Biochemist: A tryptophan sits on one of this target's helices, with acidic residues close by. The protein is a Knr4/Smi1-like domain-containing protein from Gammaproteobacteria, perhaps just one domain of it.

The target sequence is: MEILEKLEKKYQIMLPKTYKRWFIEGGQKNDSFIGTDIDEPYLNELNDWAKELLEDSGSEYILPENAFVFAMHQGYQFMYFICDGHDDPEVWYYIEDEPMPVVKWKSFSDFIHESV

The starting design, a 74-residue minibinder, is: QSLSFASEIKYKEARKYGSYKNIIELKELGEKEGDEELKNFIKKLQQKPSSQYTEEEVEKLKKYVKRLNELKKQ

Predicted structure:
């Protein structure tokens, strides 16, 4: 709860309802996320780390100001969504040395179902 | 809360040397040469995010990557 409010203030965003519910219910503590920053203490660093990875990979992609990177696996791949008011947004995926991120899940709910 | 300066340097090195390409190539090297120490080390690193590697783990990773690069020159 408190970390989610801090993130919304830091990035001037409103986090999707499906993400907040999943986080509050402890979804980020699933063993399928071994090797992945998806929870405290580094959750508030992931947007910056994603921007660094894009730059280091030579990608021309610019992470939108209303993007929230919610997962970074091993420092070379990350997942994010756009905080544009949708309750259950598409989930984008980037891995180092690719030119552009892609939509990998049609919704955050789909991401949740695949991680269970 | 921001990372300390020392922690930021450690993380940047962990990401640089623990890149996707390096990890894949080190896995392949461990299998090709039957290097159980290297194989076990990579397995251990993959059990946590690179943000949580210790300074000692980062230094060992750097040594393996330097070895990998020397072999590629041959």
């Amino acid at each position: 709860m408190e970390i989610l409010e801090k993130l919304e203030k830091k990035y001037q965003i409103m986090l999707p309802k499906t993400y907040k519910r999943w986080f509050i219910e402890g979804g980020q503590k699933n063993d399928s996320f071994i090797g992945t920053d998806i929870d405290e203490p580094y959750l508030n660093e992931l947007n910056d780390w994603a921007k660094e990875l894009l730059e280091d990979s030579g990608s021309e992609y610019i992470l939108p100001e209303n993007a929230f990177v919610f997962a970074m696996h091993q420092g070379y791949q990350f997942m994010y969504f756009i905080c544009d008011g949708h309750d259950d947004p598409e989930v984008w995926y980037y891995i180092e040395d690719e030119p552009m991120p892609v939509v990998k899940w049609k919704s955050f709910s789909d991401f949740i179902h695949e991680s269970v | 809360q921001s990372l300390s300066f020392a922690s930021e340097i450690k993380y940047k090195e962990a990401r640089k040397y623990g890149s996707y390409k390096n990890i894949i190539e080190l896995k392949e090297l461990g299998e090709k040469e039957g290097d159980e120490e290297l194989k076990n080390f990579i397995k251990k690193l993959q059990q946590k995010p690179s943000s949580q590697y210790t300074e000692e783990e980062v230094e060992k990773l750097k040594k393996y990557v330097k070895r990998l690069n020397e072999l590629k020159k041959q």

Structural biologist: All the structures and outcomes here are computed, so experiments might tell a different story. Each round is compared with the parent sequence, the best design up to that point.

Biochemist: The first round pairs Y11H in the binder's first helix with Q46L in its third. What do those positions touch?

Structural biologist: The starting design has no reliable placement on the target, so I can't say. Predicted affinity is lower with these changes, and the variant also fails to settle, leaving no contacts to explain why.

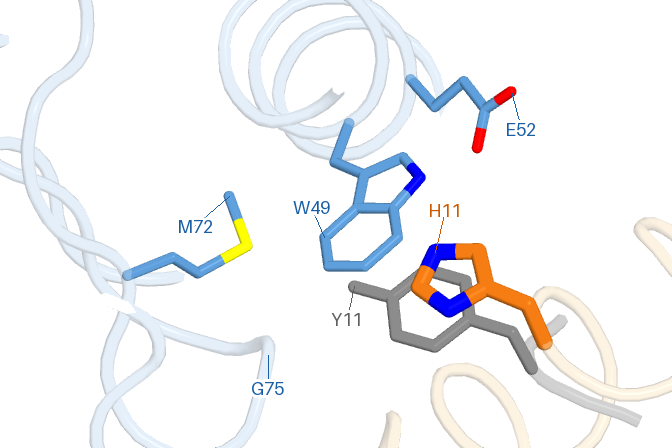
Y11H near target W49, E52, M72 and G75, with the old side chain gray, the new one orange and target residues blue. Only one of the repeated predictions is pictured each time, with dashes for its possible hydrogen bonds; a bond that most other predictions lack is treated as absent in the text.

Biochemist: What about E8K in the first helix and E57D in the fourth?

Structural biologist: Neither glutamate has a known partner. This is a better predicted binder and becomes the parent sequence. It now adopts a defined pose, though neither new residue steadily touches the target. Less negative charge might suit an acidic surface, but the contacts don't explain the gain.

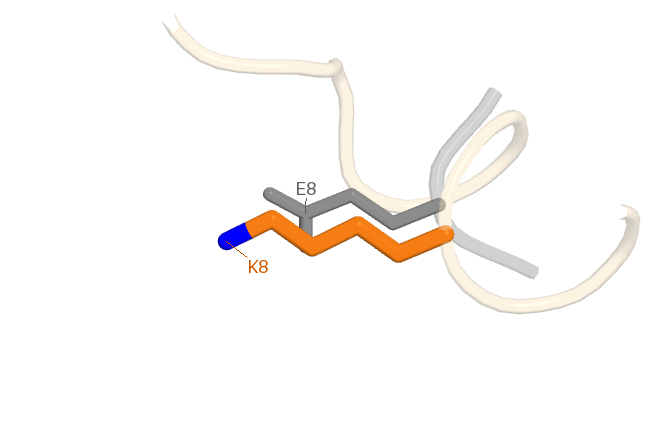
E8K, with no target residue near enough to draw.

Biochemist: Next come K48H and P49S, in the loop after the third helix.

Structural biologist: The binder's K48 makes a backbone hydrogen bond to target Q74, and its P49 lies against target G35, T36 and D37. Predicted affinity is much lower, and the pose becomes uncertain. Either change could disturb the loop.

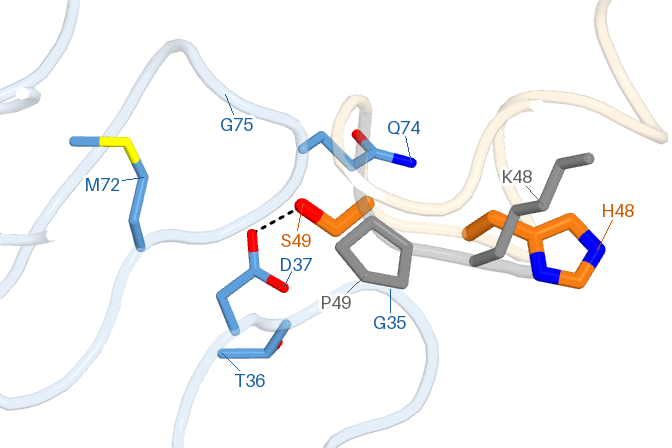
P49S and K48H, with target G35, T36, D37 and Q74.

Biochemist: And R15K with P49R?

Structural biologist: R15, in the binder's first helix, rests against target E52 and G75 and forms salt bridges with E52 and D56. P49 has the loop contacts I just described. The pair makes a far poorer predicted binder, with no dependable pose. Lysine keeps the charge but lacks arginine's broad hydrogen-bonding group, while losing proline may loosen the loop. I can't separate the effects.

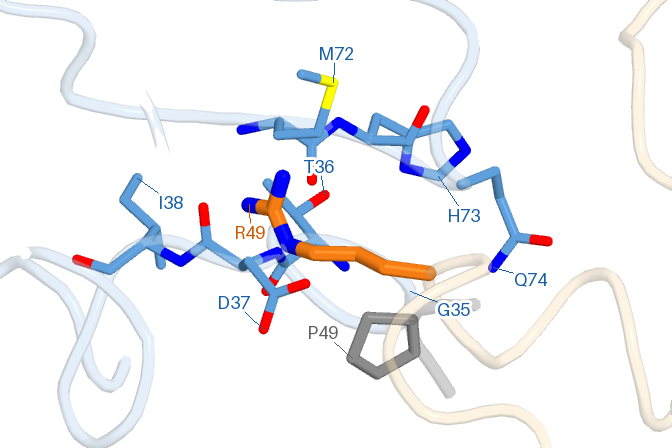
P49R laid onto the earlier design's pose, with target G35, T36, D37 and Q74.

Biochemist: How do L3Y and L45H fare?

Structural biologist: L3, near the binder's N-terminus, nestles against target Y42, E45 and W49, that helical tryptophan. L45, in the third helix, only grazes target Q74. Predicted affinity is lower, and the placement is unclear. Both swaps add polarity, but neither can be singled out.

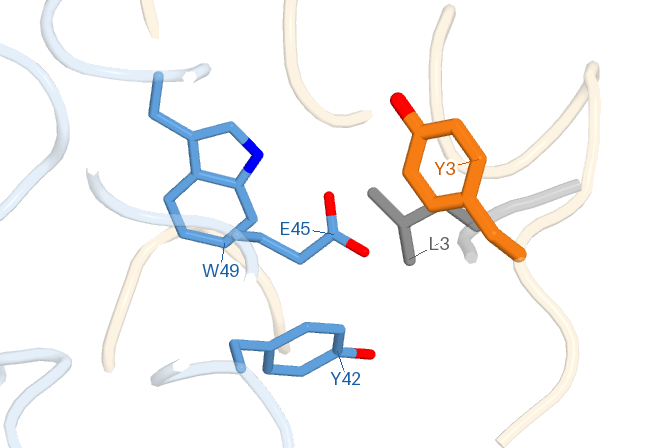
L3Y beside target Y42, E45 and W49.

Biochemist: What does L45R do alone?

Structural biologist: It replaces that same glancing contact, and gives a poorer predicted binder. The arginine hydrogen-bonds to target Q74, but the binder's S50 loses its bond to the backbone of target G75. The new bond may come at the neighboring loop's expense.

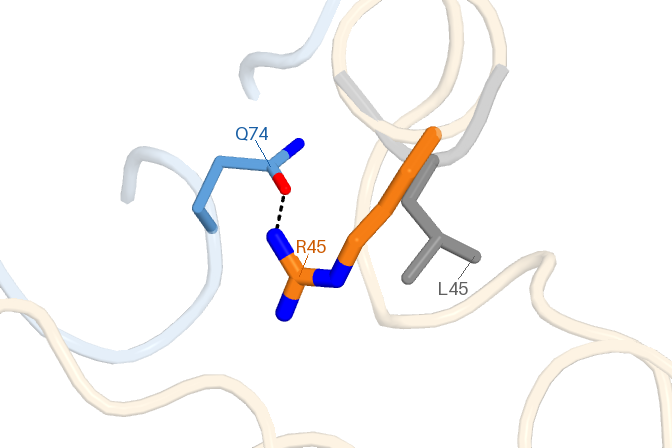
L45R beside target Q74.

Biochemist: And R15H?

Structural biologist: That changes the arginine bridging to target E52 and D56. Predicted affinity is far lower, and no convincing pose remains. Histidine is shorter and mostly uncharged, so it probably cannot hold that acidic pair.

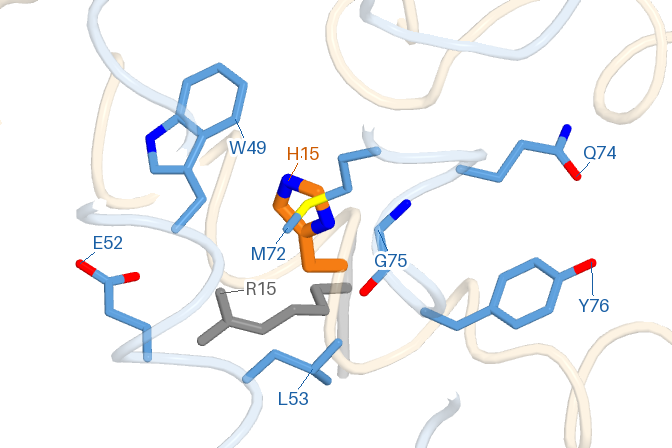
R15H with target W49, E52, L53 and G75.

Biochemist: Now K12R, Q46L and Y53E together.

Structural biologist: In the parent sequence, K12 brushes target E52, and Q46 lightly touches target I34, G35, Q74 and Y76. Y53, in the binder's loop, hydrogen-bonds to Q74. The result is a much poorer predicted binder without a settled placement. Trading that tyrosine for a negative charge near an acidic target is a plausible cause, though it isn't isolated.

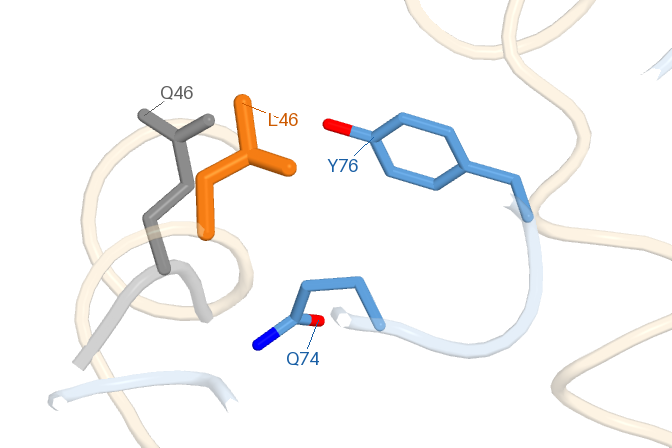
Q46L near target Q74 and Y76.

Biochemist: What about Y11R, Q46L and K63R?

Structural biologist: The binder's Y11 leans on target W49, Q46 has those light contacts, and K63, in the fourth helix, has no steady partner. Predicted affinity comes out lower. R11 still meets W49 and adds a salt bridge to target E52, L46 packs against Q74, and R63 stays free. Elsewhere, binder K12 pairs with target D56 and binder R15 meets target L53, but L3 loses target Y42 and S50 loses its bond to target G75. Extra salt bridges apparently don't make up for what is disturbed.

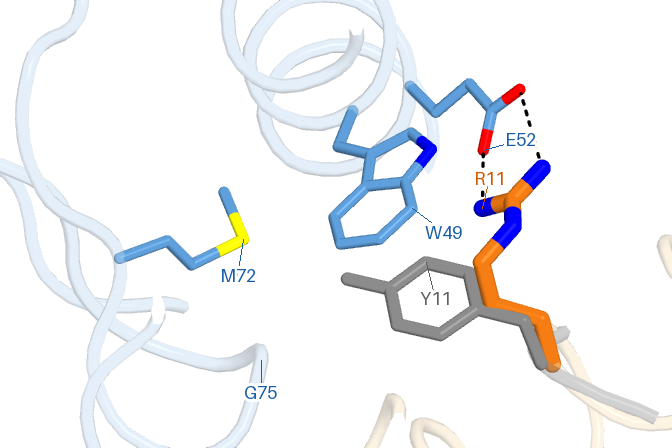
Y11R with target W49, E52, M72 and G75.

Biochemist: What happens with only P49G?

Structural biologist: The proline sits on the target's G35 to D37 stretch. With glycine, predicted affinity is much lower and the pose is lost. Proline likely supplies both a packing surface and a stiff backbone, which would also fit the serine and arginine variants.

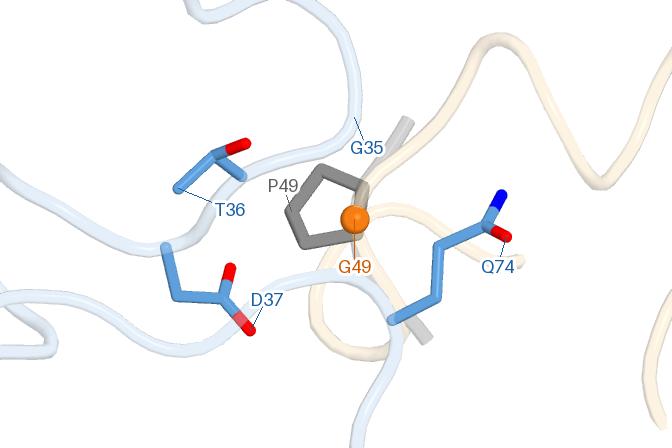
P49G with target G35, T36, D37 and Q74.

Biochemist: And Q46M?

Structural biologist: The glutamine only skims the target around I34 and Q74. This variant is a far poorer predicted binder and has no clear placement. Such faint contacts don't account for so large an effect.

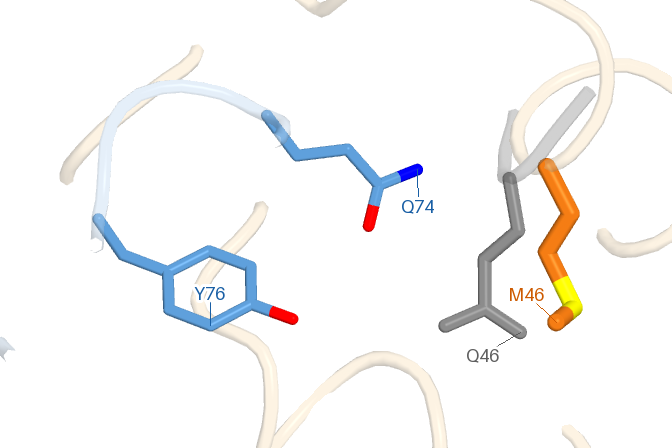
Q46M near target Q74 and Y76.

Biochemist: Then Q46L, by itself this time?

Structural biologist: Starting from the same light contacts, predicted affinity is essentially unchanged, so the parent sequence stays. The leucine rests against target Q74 without evident benefit. That suggests the earlier losses involving Q46L owe more to the accompanying changes, and that hydrophobicity alone doesn't explain the methionine result.

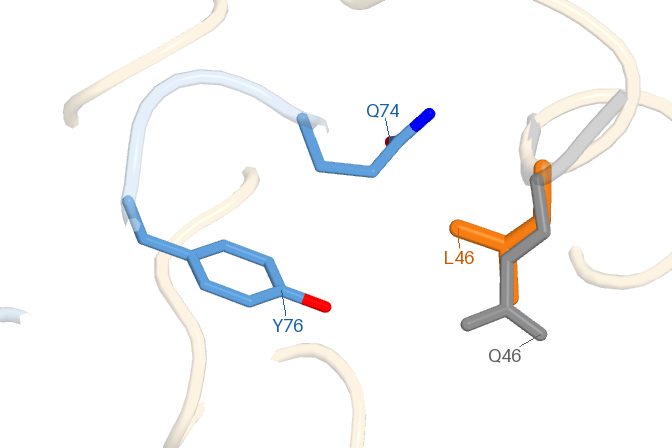
Q46L beside target Q74 and Y76.

Biochemist: What about S7Q, in the first helix?

Structural biologist: The serine makes no lasting contact with the target. Predicted affinity is higher, and the change is carried forward. Glutamine has no steady partner either. It favors helices more than serine does, so the benefit may be indirect.

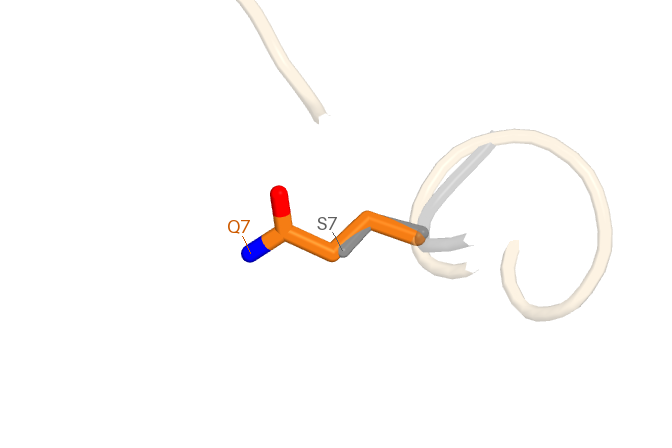
S7Q, with no target residue close enough to show.

Biochemist: Next are K12R, Y20L and K66E.

Structural biologist: In the current parent sequence, K12 forms a salt bridge with target E52. Y20, in the second helix, lies against target Y76, I95 and E96, with a backbone hydrogen bond to E96. K66, in the fourth helix, has no steady contact. Together they give a better predicted binder, and all are kept. R12 and L20 preserve their predecessors' contacts, E66 stays free, and binder K21 gains a backbone bond to E96. Leucine may fit that partly hydrophobic patch well, but the credit belongs to the set.

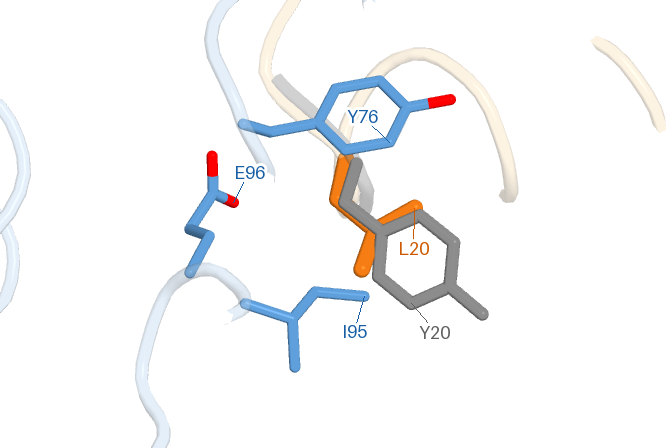
Y20L against target Y76, I95 and E96.

Biochemist: And S50M, in the binder's loop?

Structural biologist: The serine packs against target Q74 and hydrogen-bonds to the backbone of Q74 and G75. Predicted affinity is much higher, making this the new parent sequence. Methionine covers Q74 and G75, and the backbones of M50 and its neighbor S51 now bond to target D37. Binder L3 gains a backbone bond to target E45, and R15 packs against target E52. Some contacts go: R15 with G75, K21 with E96 and P49 with G35. The longer nonpolar side chain seems to reseat the loop more favorably.

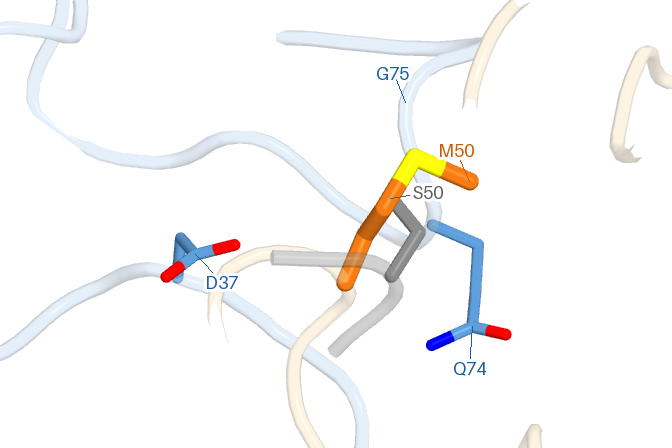
S50M with target D37, Q74 and G75.

Biochemist: How does L3F compare?

Structural biologist: The leucine contacts target Y42, E45 and W49, with that backbone bond to E45. Predicted affinity stays about level, so leucine remains. Phenylalanine keeps the same contacts, while binder Q7 gains a hydrogen bond to Y42 and R15 loses its packing against E52. This aromatic patch appears to accept either hydrophobic residue.

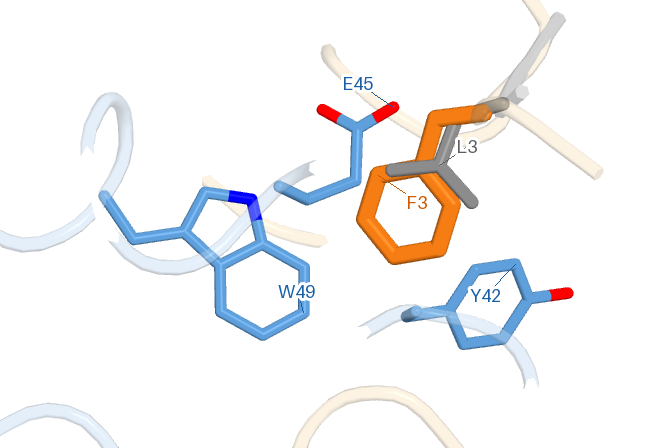
L3F against target Y42, E45 and W49.

Biochemist: And R15A?

Structural biologist: The arginine lies against target E52 and pairs with both E52 and D56. Alanine makes a far poorer predicted binder, with no trustworthy pose. As with histidine, the likely cause is losing a long, positively charged side chain between those carboxylates.

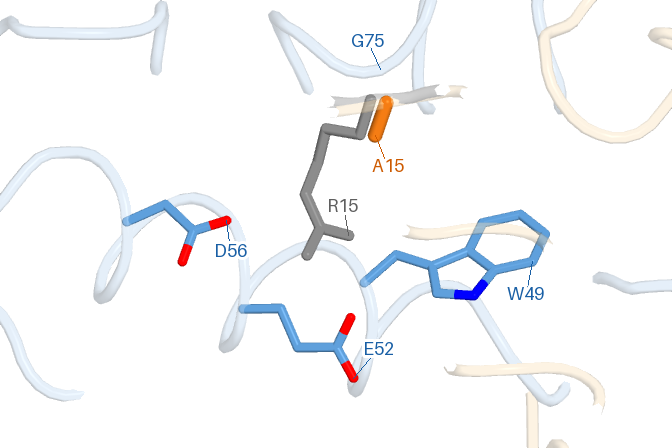
R15A laid onto the earlier design's pose, with target W49, E52, D56 and G75.

Biochemist: Which design comes out best overall?

Structural biologist: The one carrying S7Q, E8K, K12R, Y20L, S50M, E57D and K66E. It is a far better predicted binder than the start, with a confidently modelled interface.

Its sequence is: QSLSFAQKIKYREARKYGSLKNIIELKELGEKEGDEELKNFIKKLQQKPMSQYTEEDVEKLKKYVERLNELKKQ

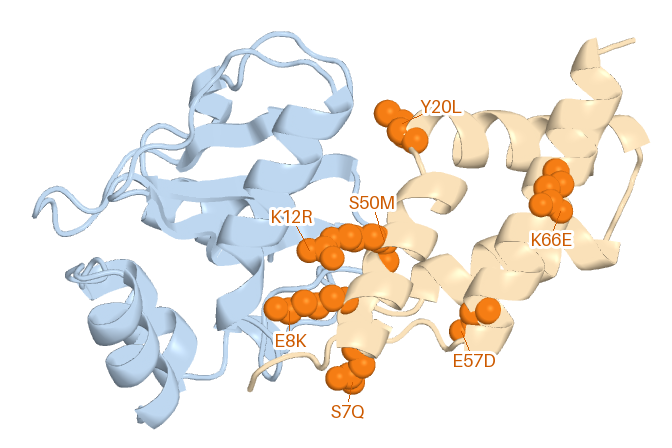
The final complex, with the target pale blue, the binder pale orange and side chains that differ from the start as orange spheres.

Biochemist: So what does this target want from a binder?

Structural biologist: The predictions favor arginine at binder position 15 for target E52 and D56, supported by a positive residue at 12. Target W49 takes packing from binder Y11 and from leucine or phenylalanine at 3, which also reaches target Y42. Leucine at 20 suits the patch of target Y76, I95 and E96, though it is never tested alone.

In the binder's loop, they favor proline at 49 against target T36 and D37, and methionine at 50 against target Q74 and G75. Around these, binder S51 bonds to D37, while the K48 backbone and Y53 bond to Q74.

They argue against replacing the binder's R15 or P49, against methionine at 46, and against arginine at 45, where an added hydrogen bond comes with a lost one in the loop and lower predicted affinity.